Interviewer: The target is a cupin domain-containing protein from Actinomycetes, possibly one domain of it: MYTVAQTGEDGPAAAVMHYLPGAKAPSHLHPGFELIYALSGELETDDGVYAAGSLLVMPPNSVHAPRSPKGCVGLVVWERPVQVV

The starting design is a 72-residue minibinder: GSKKTEVIKIDPNASAEEIAEKMKKAAEKAFGRPIDGGPFTIVPPPPNDTPIKPITGKNFWKNIKEELKKLQ

Here is the predicted structure of the unmutated complex.
């Protein structure tokens, strides 16, 4: 993951996410909104499997641990810095 | 109550401009405000002779669009 846009230390930011096949992210607490757009491949959450072209809009105060058994590339935009839990 | 995850479809073969614009609209709707600069866009000045981008909101969506072009 590498950051591609930043408004400040506590403001919105964006990054590119590269999941290799079988990758899993740690559980995150999102104090603000988080958006994930799948550019290629597939993203799995507890709610389902989201192919390329899916923009997920996740509400504040959610905890999630996305994974990608087949691999994917995505863009993430978050309203506030996240916390690993 | 609580809101749940929303899913919006954006054609992955669309132009970087179209993808970035739709992501921008979705983010601004969710955040309830534009991303034009935060209350913390004023940071300590960089050291002299350091070629860095300003930390401002006005480059936010431009940078996302540029990355989309690289990834397509």
């Amino acid at each position: 993951m590498y950051t591609v846009a930043q408004t400040g230390e506590d403001g919105p930011a964006a990054a590119v996410m590269h999941y290799l096949p079988g990758a899993k992210a740690p559980s995150h607490l999102h104090p603000g909104f988080e958006l994930i757009y799948a550019l290629s491949g597939e993203l799995e959450t507890d709610d389902g499997v989201y192919a390329a072209g899916s923009l997920l809009v996740m509400p504040p105060n959610s905890v999630h641990a996305p994974r990608s058994p087949k691999g994917c590339v995505g863009l993430v935009v978050w309203e506030r810095p996240v916390q690993v839990v | 109550g609580s809101k749940k995850t929303e899913v919006i479809k954006i054609d992955p073969n669309a132009s970087a401009e179209e993808i970035a614009e739709k992501m921008k609209k979705a983010a601004e709707k969710a955040f309830g405000r534009p991303i034009d600069g935060g209350p913390f866009t004023i940071v300590p000045p960089p050291p002299n002779d350091t070629p860095i981008k300003p930390i401002t909101g006005k480059n936010f969506w431009k940078n996302i669009k540029e990355e989309l072009k690289k990834l397509q």

What does the site look like?

Designer: The binder's first strand pairs with the backbone of target G53, L55 and V57. Its two helices cover a largely hydrophobic sheet that includes target L35, Y37, L75 and V77. All structures and outcomes here are computed, not measured.

Interviewer: Each round builds on the best design so far, the reference. What do A27H, R33Y and I35Y do?

Designer: Predicted affinity falls sharply. Binder A27 rests on target L35, whereas histidine meets target P12 and the binder shifts. Position 35 keeps its partner, and 33 still has no steady one. Crowding by larger rings is plausible, but no change is isolated.

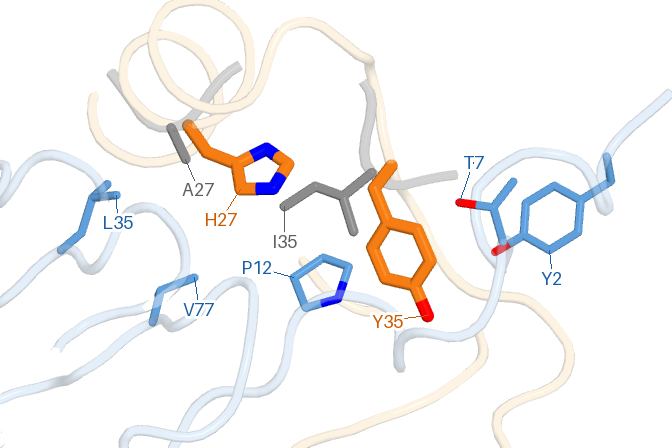
Binder I35Y and A27H, with old side chains gray and new ones orange, near target P12, L35 and V77 in blue. Here and below, any dashes link polar atoms that lie close in one sampled model; the text follows the consensus of the predictions, so the two can differ.

Interviewer: What about I10M, F40W and I55M?

Designer: Predicted affinity holds level. In a shifted pose, binder W40 lies against target T7, G11 and P12, and M55 pairs with target Q6. Position 10 loses target L55 and its backbone hydrogen bond to Y37, perhaps cancelling those gains.

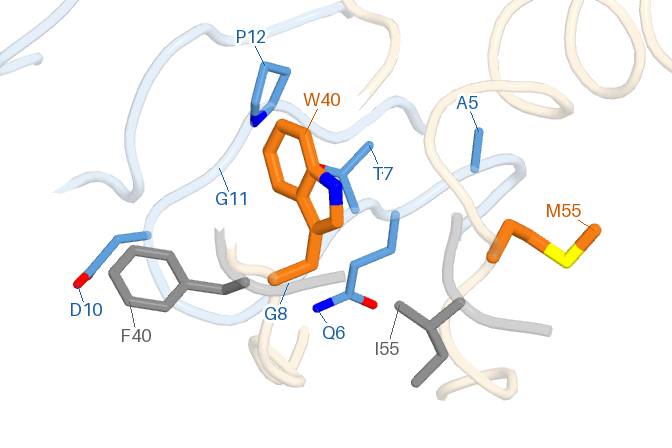
Binder F40W and I55M near target Q6, T7, G11 and P12.

Interviewer: And P47S with N48D?

Designer: There is little difference in predicted affinity, so the start remains the reference. Neither loop position holds the target steadily beforehand, and the new aspartate only grazes target L20.

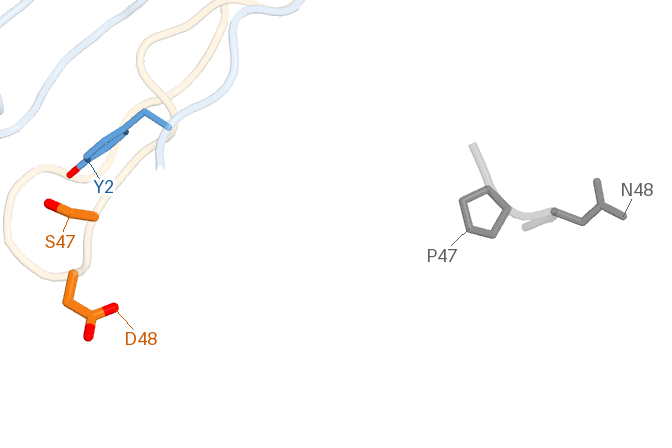
Binder P47S and N48D with target Y2, the old binder overlaid on the new pose.

Interviewer: What comes of K3L, P47S and P51I?

Designer: Predicted affinity rises, and all three enter the reference. Binder I51 gains a backbone hydrogen bond to target H18, while nearby D49 bonds to target L20 and touches A23. Proline lacks an amide hydrogen, so replacing it may help the binder's second strand pair. Positions 3 and 47 still make little or no contact.

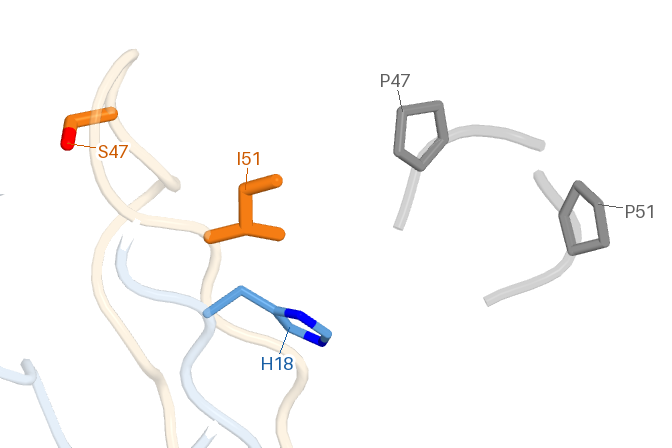
Binder P51I and P47S with target H18, the old binder overlaid on the new pose.

Interviewer: How do T5F, F40L and L68V compare?

Designer: Predicted affinity is about unchanged. Binder F5 adds target D47 and Y50. However, binder F40 now lies across target Q6 and G11 through A13, and leucine keeps only G11. Position 68 also loses target L39, so gains and losses may balance.

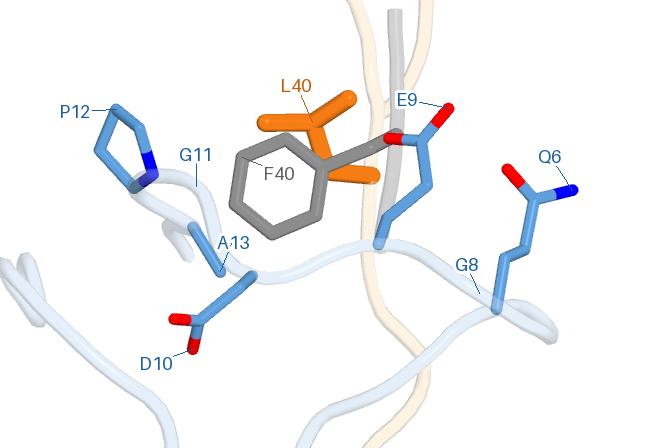
Binder F40L near target Q6, G11, P12 and A13.

Interviewer: What about K4Y and K9Q?

Designer: Predicted affinity stays put. Where lysine hardly reaches the target, binder Y4 hydrogen-bonds to target T45 and covers L56 and M58. Binder T5 loses those last two, suggesting partly an exchange of contacts. Position 9 keeps its bond to target S54.

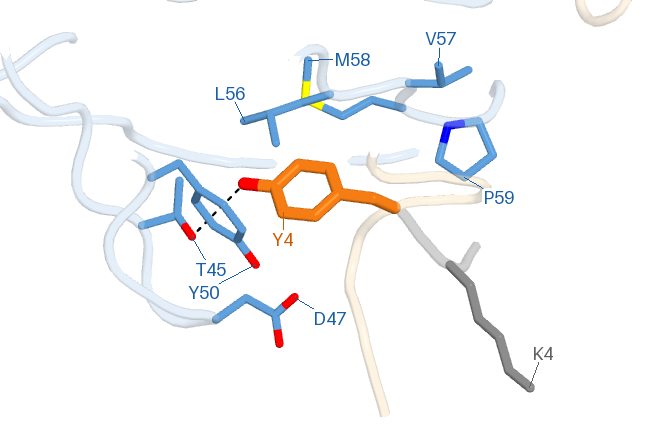
Binder K4Y near target T45, Y50, L56 and M58.

Interviewer: And I10E, I19T and K53E?

Designer: This round sees predicted affinity fall. Binder position 10 loses target L55 and its backbone bond to Y37, while T19 still touches that tyrosine. Polar groups probably suit this hydrophobic patch poorly, outweighing a new hydrogen bond from binder E53 to target H18.

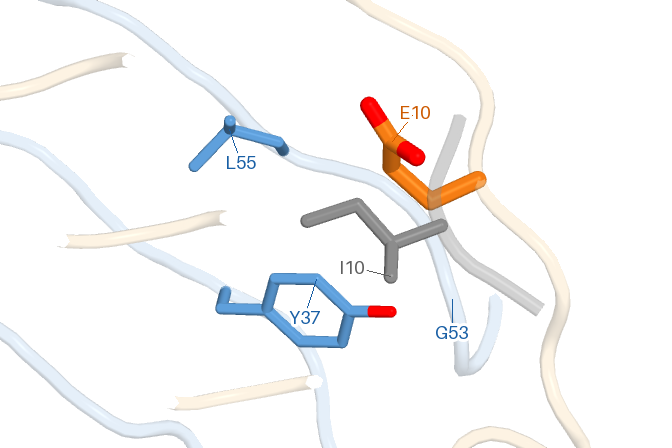
Binder I10E beside target Y37, G53 and L55.

Interviewer: What happens with I8V and P44V?

Designer: Predicted affinity hardly moves. Binder V8 preserves isoleucine's backbone bond and packing with target L55, and position 44 still only brushes the target's N-terminus.

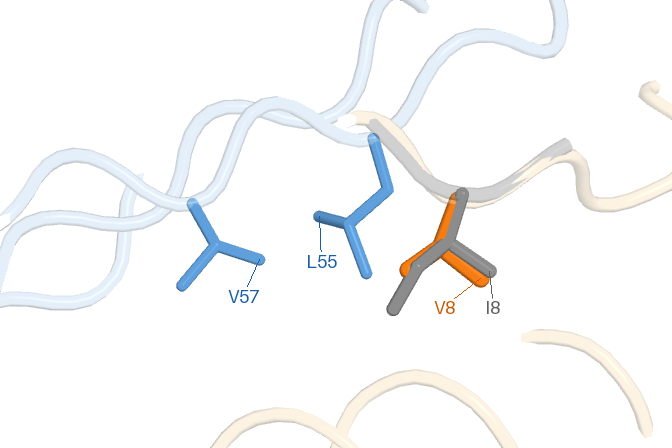
Binder I8V beside target L55 and V57.

Interviewer: And with V7Q and M23I?

Designer: The predicted affinity matches the reference. Binder Q7 retains target Y50 and L56 and hydrogen-bonds to S54, but binder K9 loses its bond to that serine. Position 23 keeps target Y37 and L55 while giving up L75.

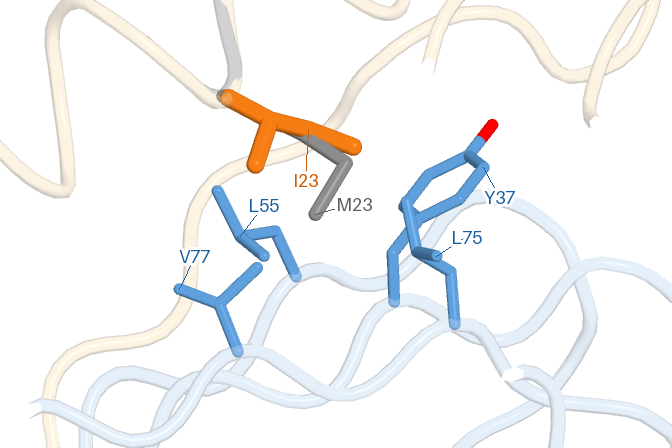
Binder M23I near target Y37, L55 and L75.

Interviewer: How do L3K, F40E and D49A fare?

Designer: Predicted affinity falls. Glutamate keeps none of binder F40's packing, A49 loses the backbone bond to target L20, and binder T50 replaces I51 opposite target H18. Position 3 stays peripheral. Either the missing ring or the altered pairing could be responsible.

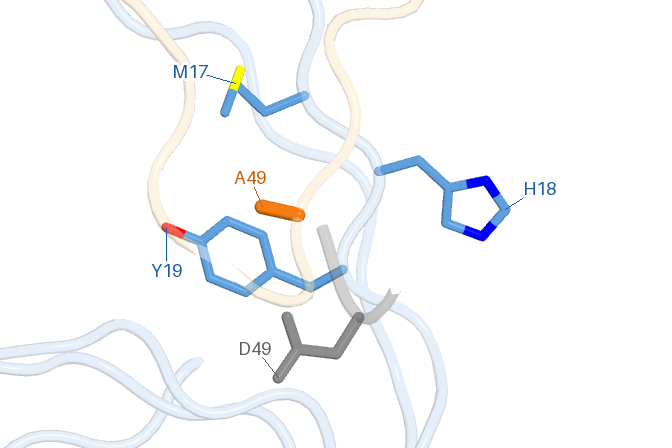
Binder D49A near target M17, H18 and Y19, the old binder overlaid on the new pose.

Interviewer: What about V7W and I10F?

Designer: The pair lowers predicted affinity. Binder position 7 trades target L56 for S54, and position 10 loses target L55 and the bond to Y37. Methionine at 10 loses those too in a level round, so the bulk of the rings may matter here.

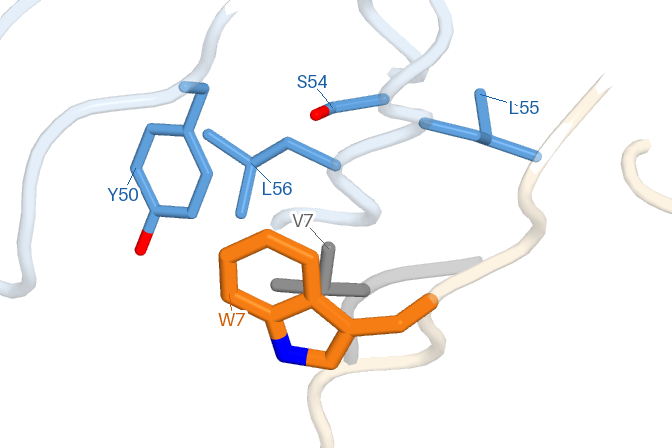
Binder V7W near target Y50, S54 and L56.

Interviewer: And F40I, F60Y and I64K?

Designer: Predicted affinity falls steeply. In the reference, these binder residues together cover target P12, A13, A14 and V77. The variant cannot be placed reliably, so its contacts are unknown. Burying lysine's charge is one possible cause.

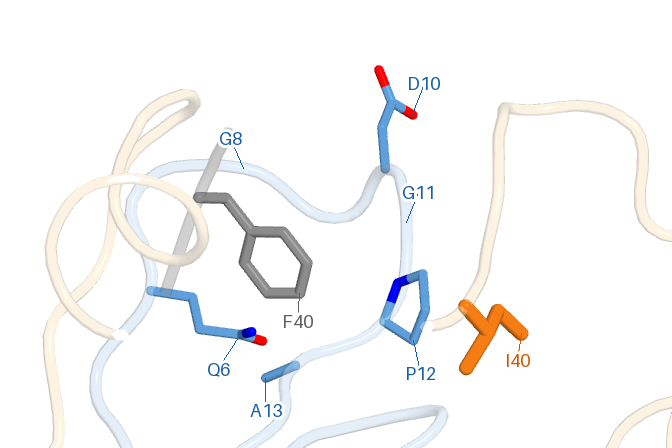
Binder F40I near target G11, P12 and A13, the variant overlaid on the earlier design's pose.

Interviewer: What do K4N, V7I and F60M do?

Designer: They leave predicted affinity much the same. Binder position 4 remains marginal, and I7 keeps target Y50 and L56. Binder M60 releases target P12 and V77 but holds A13 and A14, which may be enough.

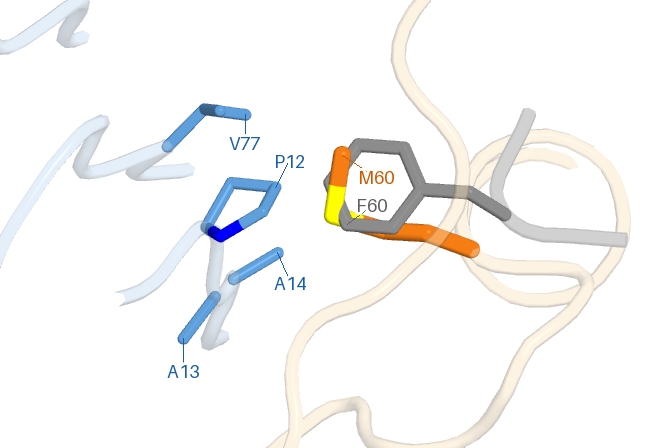
Binder F60M near target P12, A13, A14 and V77.

Interviewer: How about I42V with D49A?

Designer: A fall in predicted affinity follows. The shorter binder V42 loosens against target A5, and position 49 again loses its bond to target L20, which binder N48 takes over. Since that bond uses the backbone, aspartate may help indirectly by shaping the loop.

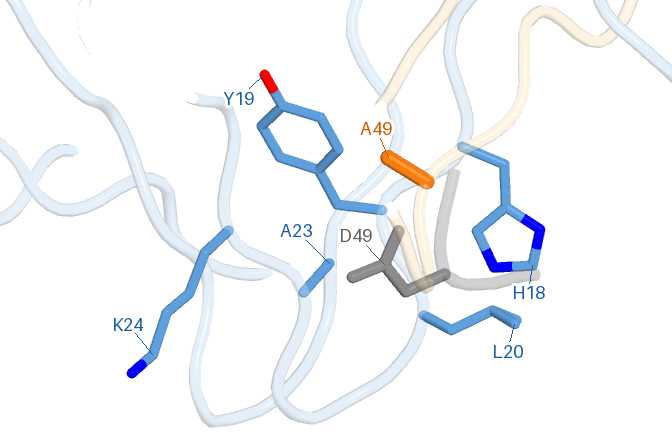
Binder D49A near target Y19, L20 and A23.

Interviewer: And T41D with I51P?

Designer: Here predicted affinity falls. Binder position 41 leaves target A13, position 51 loses its bond to target H18, and D49 lets go of target L20 and A23. That supports the idea that proline interrupts pairing, though T41D may contribute.

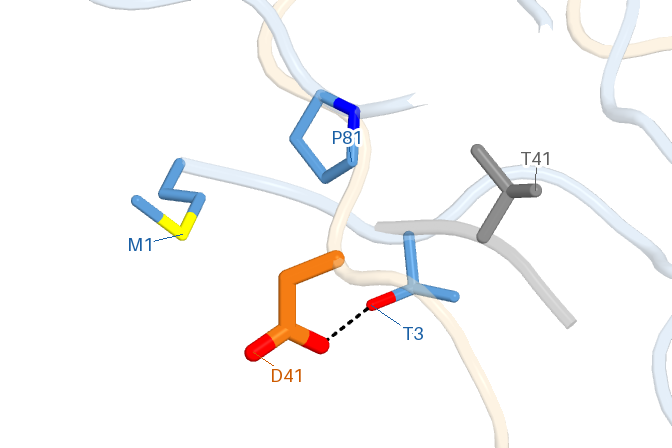
Binder T41D with target M1, T3 and P81, the old binder overlaid on the new pose.

Interviewer: What comes of P39S and L68I?

Designer: Predicted affinity rises, and both join the reference. Binder S39 forms a backbone hydrogen bond with target P12, where proline has no steady contact, and neighboring F40 gains target W78. Binder I68 keeps target L75 but loses L39. A loop freed of proline's constraint may explain the gain, although neither change is tested alone.

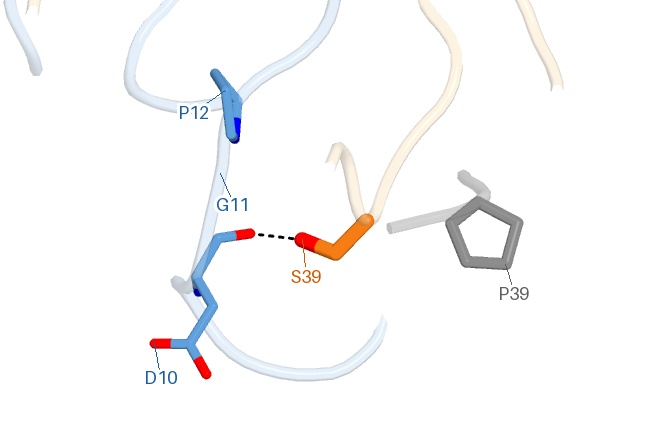
Binder P39S near target D10, G11 and P12, the old binder overlaid on the new pose.

Interviewer: Which design is best overall?

Designer: The one carrying K3L, P39S, P47S, P51I and L68I, with a confidently modelled interface and higher predicted affinity than the start: GSLKTEVIKIDPNASAEEIAEKMKKAAEKAFGRPIDGGSFTIVPPPSNDTIIKPITGKNFWKNIKEEIKKLQ

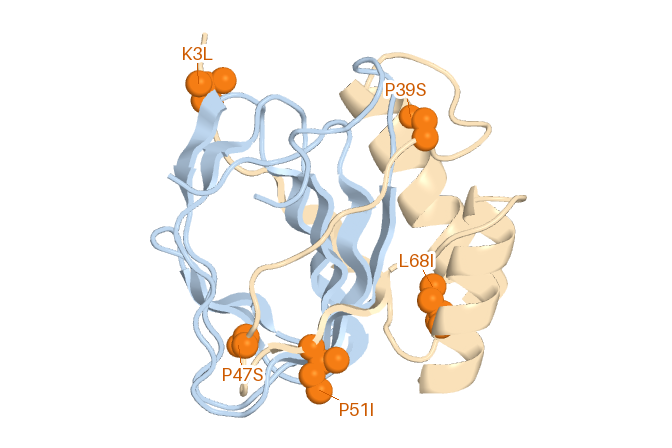
The final complex, target pale blue and binder pale orange, with side chains that differ from the start as orange spheres.

Interviewer: So what does this target want from a binder?

Designer: The predictions favor two paired strands and hydrophobic cover for the target's sheet. Binder positions 6, 8 and 10 pair with target V57, L55 and G53, while binder 49, 51, 53 and 55 pair with target L20, H18, V16 and A14. Both improvements replace a proline where a backbone bond then forms, with isoleucine at 51 and serine at 39.

Among binder side chains, they favor medium-sized nonpolar residues at 8, 10, 19 and 23, small alanine at 27, aspartate at 49, and hydrophobic residues at 40, 60, 64 and 68. Binder F31 and L71 also cover the sheet, though neither is varied.

They disfavor charges at 10, 40 or 64, rings at 7, 10 or 27, alanine at 49 and proline at 51. Each warning is an inference from grouped changes. Extra contacts at the rim, as at binder 4 and 5, come with no clear predicted gain.